The target is a pyridoxamine 5'-phosphate oxidase family protein from Actinomycetota.

Target sequence: MSIQIALEDLVELAPEYGPSAYAVVGTDAGPPRITHSPVTFTPHGELVVDIGRSSHRALAERPALALLWPATNEQSMSLIVDCEVVGSLDLDDGGEVRLRPTGAVRHRPA

Starting nanobody, numbered sequentially along the chain: EVQLVESGGGVVQPGGSLRLSCVASRITVSNRWMAWYRQTPGNQRDWLATIFDDGGAVYADSVKGRFTVSRDNAKNTVYLQMNSLRPEDTALYYCRDPLHDYWGQGTLVTVSS

Predicted complex (target, then binder):
């Protein structure tokens, strides 16, 4: 079951889930890349994720990703935020990527 | 409906140059990611270059130093300057808005003696 989250509410809600999320980056072939990565919220509603070089290379081709904060117990819900990448990438070194959220839901396991 | 229209393809000798154009309609190319891909028969489309919303650009290793992506916001056009062309650059070339998954129809480049 999913509950839509207004994007302006995300800044208040997401810190309750902790400073790291699973970053899910699509690839053209095979499974997506998934890493447990630090995430920071900016004052203007953007997010910053710290991810490696291979994720930067995948994002250069497909500049969208999802962030997942898992539920911590049966009475909490996971937070899933869909993002588009803004700004530039660093294909040689990786590092921080700026993100604009495009959608957010809280999700309960079926 | 969004359209991306590539042009500038043709036949060129090895070592030659071409400039491809991608004219957008119903979207603006400014402040937007735009990318170039190519495809040979029987293969997946290969990513070549992306120009970011801030004007920076990144390139696949296979074309770095030979190809340059740029844009002209007044003409709503993205360019791919291709220098030092090789026979393996022969392909159908596409532009793409990768955030919204809009593709052009492609323009054919043939590099042969």
């Amino acid at each position: 079951m999913s509950i839509q989250i207004a994007l302006e509410d995300l800044v208040e809600l997401a810190p309750e889930y902790g400073p790291s999320a699973y970053a899910v980056v699509g690839t053209d072939a095979g499974p997506p890349r998934i890493t447990h990565s630090p995430v920071t919220f900016t004052p203007h509603g953007e997010l910053v994720v710290d991810i490696g070089r291979s994720s930067h290379r995948a994002l250069a081709e497909r500049p969208a990703l999802a962030l997942l904060w898992p539920a911590t117990n049966e009475q909490s819900m996971s937070l899933i935020v869909d993002c588009e990448v803004v700004g530039s990438l660093d294909l040689d070194d990786g590092g921080e990527v700026r993100l604009r959220p495009t959608g957010a839901v809280r999700h309960r396991p079926a | 409906e969004v359209q991306l229209v590539e042009s500038g393809g043709g036949v060129v000798q090895p070592g030659g140059s071409l400039r491809l154009s991608c004219v957008a309609s119903r979207i603006t190319v400014s402040n937007r990611w735009m990318a170039w891909y190519r495809q040979t028969p029987g293969n997946q489309r290969d990513w070549l270059a992306t120009i970011f919303d801030d004007g920076g650009a990144v390139y696949a290793d296979s074309v770095k130093g030979r190809f340059t992506v740029s844009r002209d916001n007044a003409k709503n056009t993205v360019y791919l300057q291709m220098n030092s062309l090789r026979p393996e650059d022969t392909a159908l070339y596409y532009c793409r808005d990768p955030l919204h998954d809009y593709w052009g129809q492609g323009t054919l480049v043939t590099v042969s003696s």

All structures and binding outcomes here are computed predictions, not measurements.

In trial 1, the binder with Trp33→Met and Val58→Thr is predicted to fall far short of the template, the best design so far and for now the starting one. The binder's Trp33, in CDR1, lies against target Ala60, Pro63, Val85 and Leu89, and its Val58, in CDR2, meets target Leu91. Both edits give up nonpolar surface, a plausible cost, but the variant cannot be placed reliably, so its contacts are unknown.

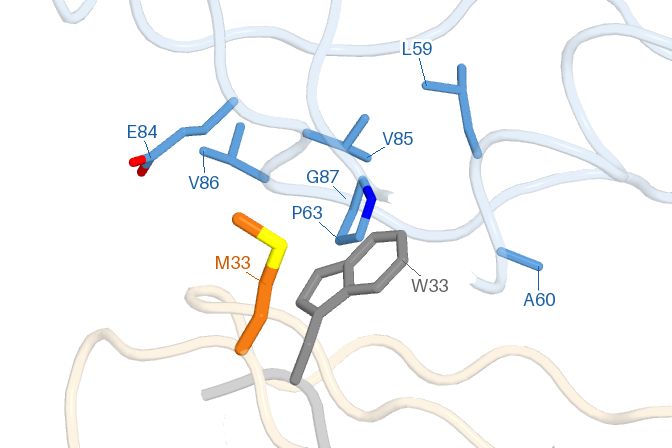
Trp33→Met near target Ala60, Pro63 and Val85, with the old side chain gray, the new one orange and target residues blue. Throughout, dashed lines are the polar contacts of just the one model drawn; the text goes by what most predictions agree on, which may be fewer bonds.

According to the structural model, Thr50→Ile with Phe52→Thr greatly decreases binding in trial 2. The binder's Thr50 hydrogen bonds to the backbone of target Ala60, while its Phe52 covers target Gly87, Ser88 and Leu89. No dependable pose emerges. Isoleucine lacks threonine's hydroxyl, which may matter, though either edit could be responsible.

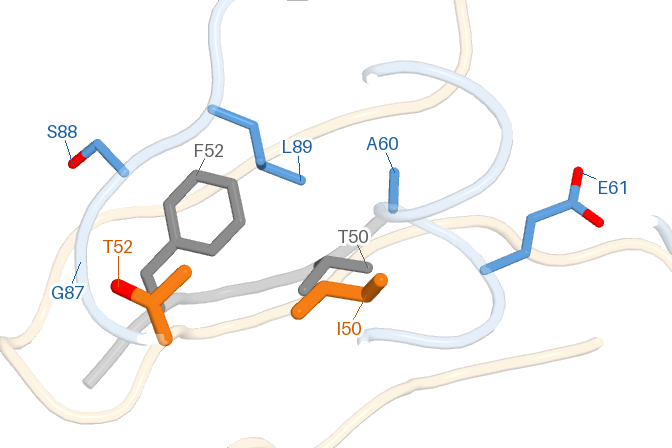
Thr50→Ile and Phe52→Thr beside target Ala60 and Gly87 to Leu89.

In trial 3, the binder bearing Leu99→Arg is expected to engage the target about as tightly as the template does. This CDR3 position trades packing against target Pro63 and Glu84 for a hydrogen bond to the backbone of target Val85. The exchange appears roughly even, and the template keeps leucine.

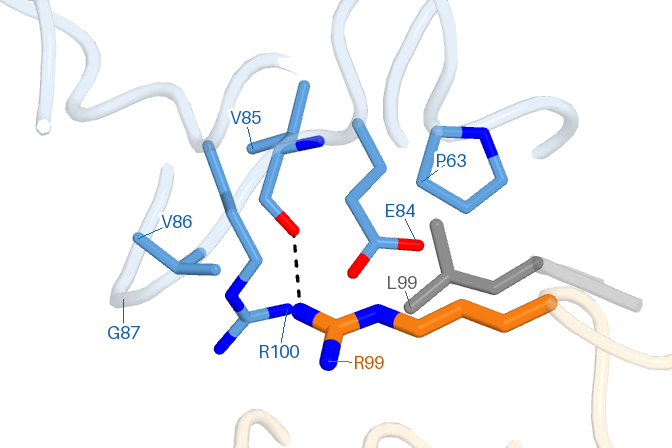
Leu99→Arg beside target Pro63, Glu84 and Val85.

With Asp54→Asn and His100→Arg in place, the trial 4 binder plausibly binds worse, as modelled. Its original Asp54 touches target Gly87 and hydrogen bonds to target Ser88, whereas its His100 has no stable partner. Both edits make the binder's charge more positive, but without a trustworthy pose the cause stays open.

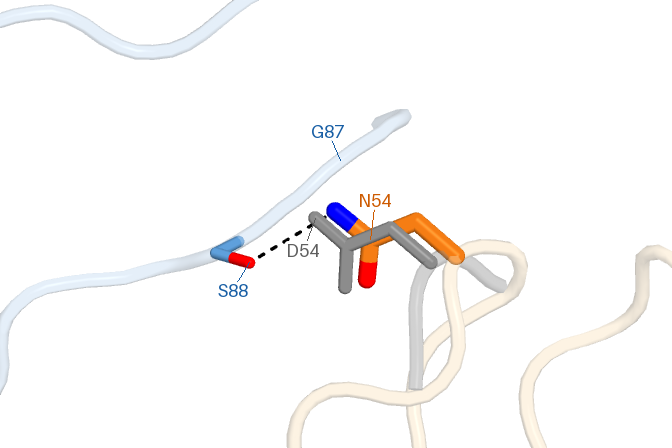
Asp54→Asn beside target Gly87 and Ser88.

Carrying Pro98→Phe, the trial 5 binder is predicted to bind far worse than the template. The binder's proline rests against target Pro63, and the variant finds no clear seat. Since this edit stands alone, it suggests that a compact ring which restrains CDR3 suits the spot better than a bulky aromatic one.

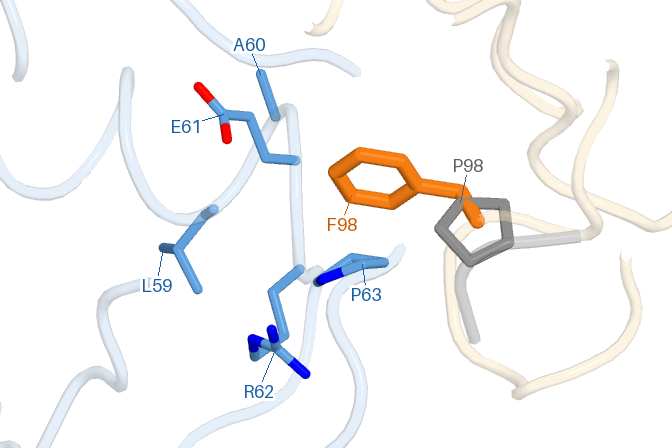
Pro98→Phe, overlaid on the template's pose, near target Arg62 and Pro63.

In trial 6, the binder with Trp33→Asp and Phe52→Tyr underperforms the template by a wide predicted margin. Its placement is uncertain. Aspartate would put a charge where tryptophan covers target Pro63, Val85 and Leu89, and burying charge on nonpolar surface is usually costly, although this pair does not separate the two edits.

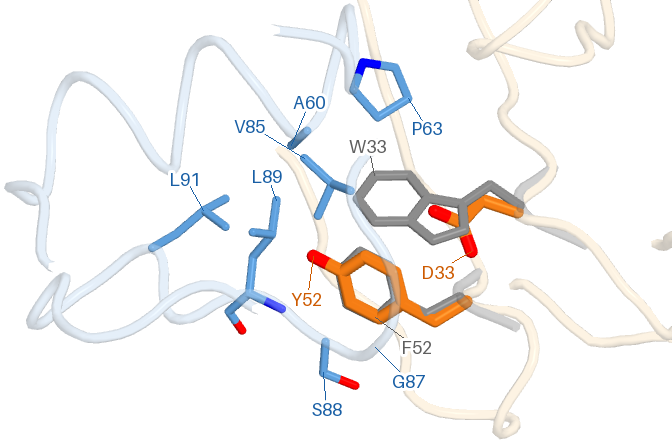
Trp33→Asp and Phe52→Tyr, overlaid on the template's pose, near target Pro63, Val85 and Leu89.

The model indicates that Asp53→Glu with Gly56→Asn sharply decreases binding in trial 7. The binder's Asp53 hydrogen bonds to the backbone of target Gly87, and its Gly56 grazes target Ser88. The new contacts are unresolved. A longer acid might overshoot its partner, or losing glycine might strain the CDR2 turn.

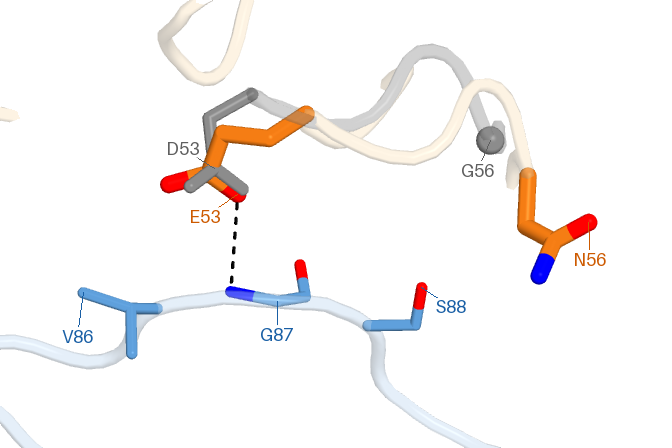
Asp53→Glu and Gly56→Asn beside target Val86, Gly87 and Ser88.

In trial 8, the binder bearing Phe52→Tyr and Asp54→Gly is predicted to engage the target more tightly than the template does. The new tyrosine lies against target Ser88 and Leu89 and hydrogen bonds to the latter's backbone. The glycine gives up aspartate's contacts with target Gly87 and Ser88, and the binder's Asp53 also loses its hydrogen bond. The added bond or a more flexible loop may outweigh these losses, but neither edit can be credited alone. Both enter the template.

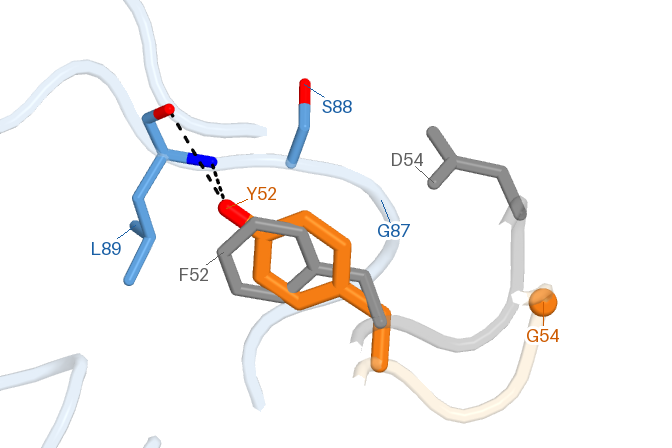
Phe52→Tyr and Asp54→Gly beside target Gly87, Ser88 and Leu89.

With Arg96→Lys and Leu99→Arg in place, the trial 9 binder is expected to bind far worse than the new template. The binder's Arg96 hydrogen bonds to the backbone of target Glu61, despite the nearby positive charge of target Arg62. The variant has no reliable pose. Because Leu99→Arg changes little on the earlier template, suspicion falls on lysine, which keeps the charge but lacks arginine's reach and branched set of donors.

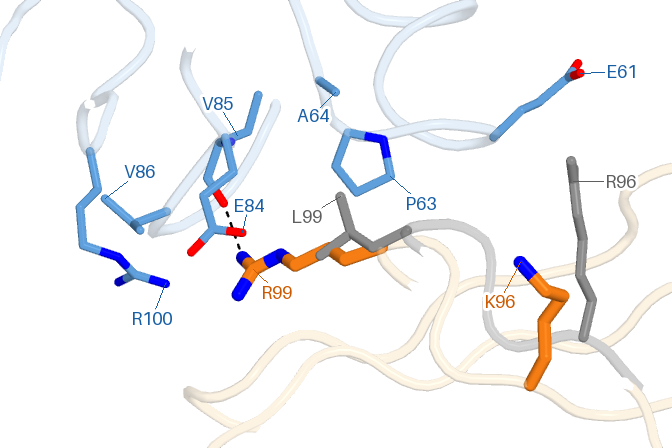
Arg96→Lys and Leu99→Arg near target Glu61, Pro63 and Glu84.

Carrying Thr50→Met and Arg96→Lys, the trial 10 binder is computed to bind far worse than the template. The edits replace the side chains that hydrogen bond to the target backbone at Ala60 and Glu61. Losing these neighbouring anchors could explain why no convincing arrangement appears, though their shares are unknown.

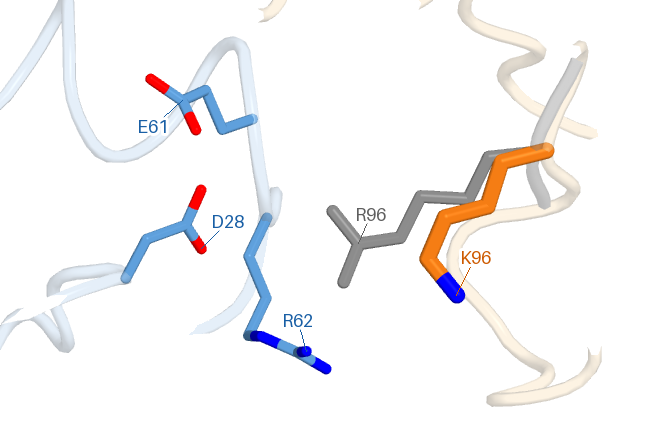
Arg96→Lys, overlaid on the template's pose, near target Asp28, Glu61 and Arg62.

In trial 11, the binder with Tyr52→Ala is predicted to outbind the template by a large margin. Alanine surrenders tyrosine's packing and its bond to target Leu89, and only brushes target Gly87 and Ser88. The gains come elsewhere: binder Tyr37 hydrogen bonds to target Glu61, binder Asp53 recovers its bond to the backbone of target Gly87, and binder Val58 reaches target Leu89. Removing the ring seemingly lets the surrounding residues settle into a better fit, a reminder to look beyond the edited side chain. Ala52 joins Gly54 in the template.

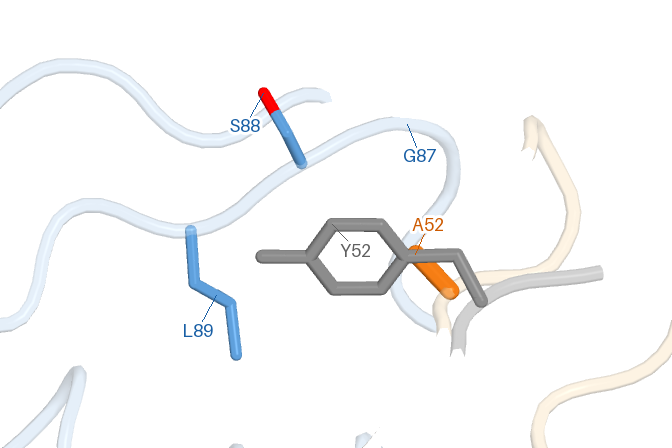
Tyr52→Ala beside target Gly87, Ser88 and Leu89.

According to the model, Arg96→Leu with Leu99→Gln greatly decreases binding in trial 12. The variant's position is unclear. Leucine's side chain cannot reproduce arginine's hydrogen bond to target Glu61, and glutamine is a more polar partner for target Pro63, so either change could contribute.

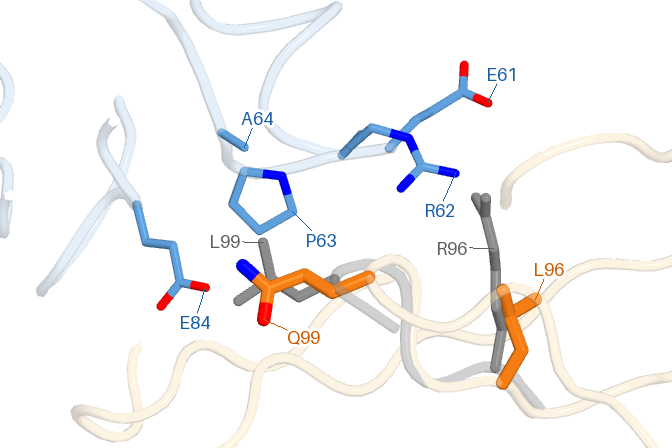
Arg96→Leu and Leu99→Gln, overlaid on the template's pose, near target Glu61, Pro63 and Glu84.

In trial 13, the binder bearing Trp33→Thr and Pro98→Thr is expected to engage the target far less tightly than the template does. The template's Trp33 now hydrogen bonds to the backbone of target Val85 besides covering target Pro63, Val85 and Leu89. Its Pro98 also meets that proline and makes a backbone hydrogen bond to target Arg62. Two threonines probably cannot replace this packing, though no firm pose shows what they do.

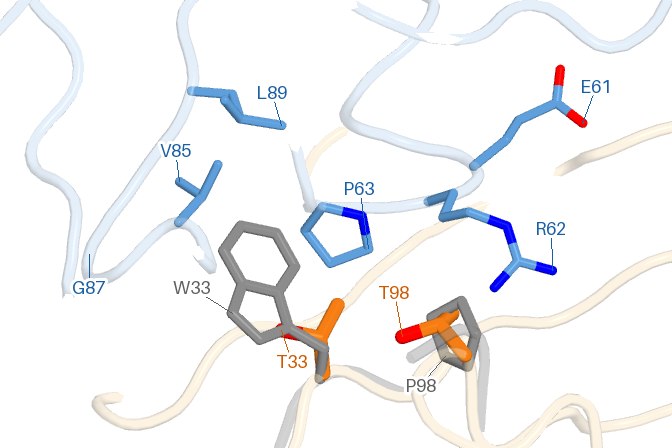
Trp33→Thr and Pro98→Thr, overlaid on the template's pose, near target Arg62, Pro63 and Val85.

With Ala52→Gln and Val58→Ile in place, the trial 14 binder is predicted to bind far worse. Glutamine hydrogen bonds to the backbone of target Gly87, isoleucine adds target Ala60 to valine's contacts, and binder Arg96 gains a salt bridge to target Asp28. However, the binder's Trp33, Tyr37 and Asp53 lose their hydrogen bonds to target Val85, Glu61 and Gly87. Extra bulk may shift the whole interface, so that the new contacts cost more than they supply.

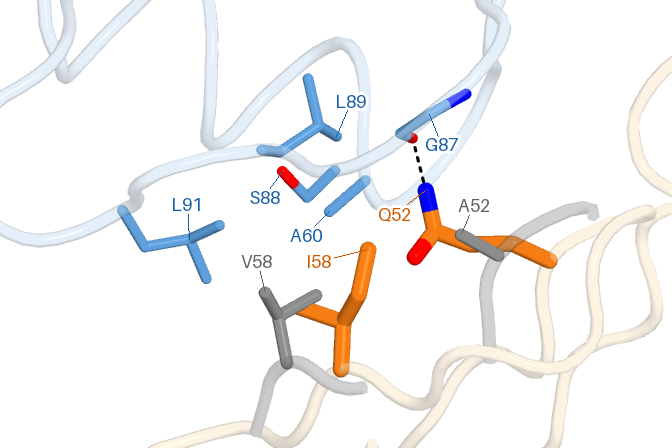
Ala52→Gln and Val58→Ile near target Ala60, Gly87, Leu89 and Leu91.

Carrying Ala52→Asn and Leu99→Trp, the trial 15 binder is modelled as binding far worse than the template. Both side chains grow, one beside target Gly87 and Ser88, the other against target Pro63 and Glu84. Crowding is a reasonable guess, but the variant cannot be located well enough to check.

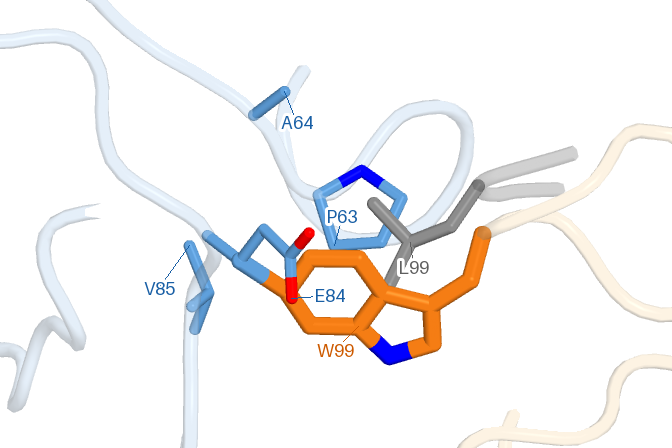
Leu99→Trp beside target Pro63, Ala64, Glu84 and Val85.

In trial 16, the binder with Asp53→Ser and Asp101→Pro is predicted to underperform the template severely. Binder Asp53 sits against target Val86 and bonds to the backbone of target Gly87, while binder Asp101 only skims target Arg62. Serine may be too short, or proline may distort CDR3; with no settled pose, both remain possible.

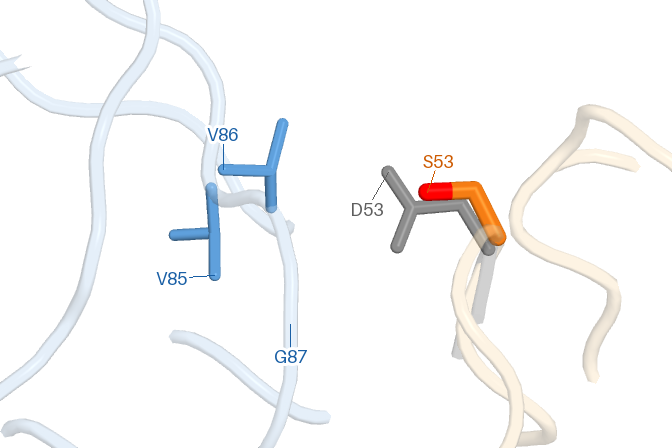
Asp53→Ser beside target Val85, Val86 and Gly87.

According to the model, Ser30→Arg leaves binding essentially unaffected in trial 17. Neither side chain at this CDR1 position keeps up a contact with the target, which probably explains the indifference. The template retains serine.

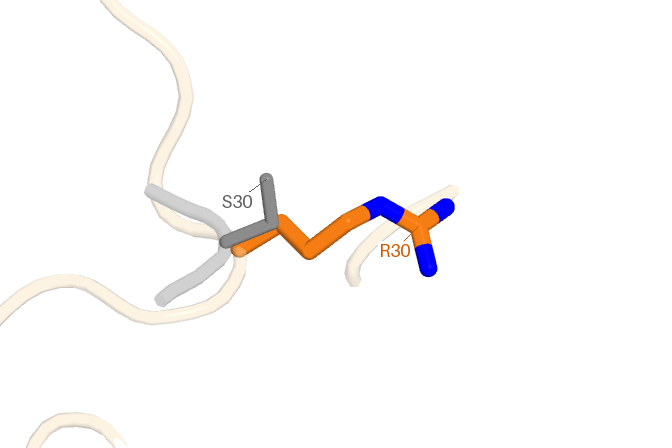
Ser30→Arg, with no target residue close enough to draw.

The best design overall is the one from trial 11, which differs from the start by Phe52→Ala and Asp54→Gly. It is predicted to bind far better than the starting nanobody, with moderate confidence in its modelled interface.

Final sequence: EVQLVESGGGVVQPGGSLRLSCVASRITVSNRWMAWYRQTPGNQRDWLATIADGGGAVYADSVKGRFTVSRDNAKNTVYLQMNSLRPEDTALYYCRDPLHDYWGQGTLVTVSS

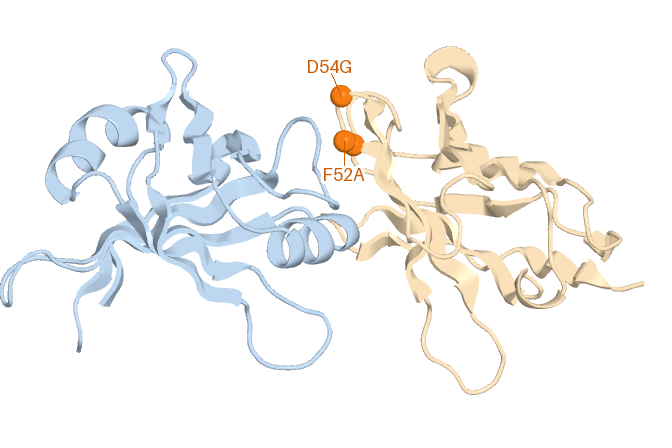
The final complex, with the target pale blue, the binder pale orange and side chains that differ from the start as orange spheres.

The predictions favor a binder that covers the target's nonpolar side chains and hydrogen bonds to the exposed backbone around them. The binder's large aromatic Trp33 spans target Pro63, Val85 and Leu89, supported at Pro63 by its compact Pro98 and by its Leu99, where arginine is also tolerated. Its small hydrophobic Val58 meets target Leu89 and Leu91. Polar groups of suitable length, on binder Thr50, Arg96 and Asp53, reach the backbone of target Ala60, Glu61 and Gly87, respectively.

The framework adds contacts that no trial tests by direct substitution. Binder Tyr37 hydrogen bonds to target Glu61, binder Trp47 rests on target Ala60, Glu61 and Leu91, and binder Lys64 forms a salt bridge with target Asp92.

The clearest predicted preference is for little bulk at binder position 52, with alanine favored over tyrosine when glycine occupies 54. The predictions argue against phenylalanine at binder position 98 and, less directly because those edits come in pairs, against shrinking the binder's Trp33, replacing its Thr50, Asp53 or Arg96, or enlarging its Ala52 and Val58 together. They favor giving the existing anchors room to fit over adding contacts that displace them.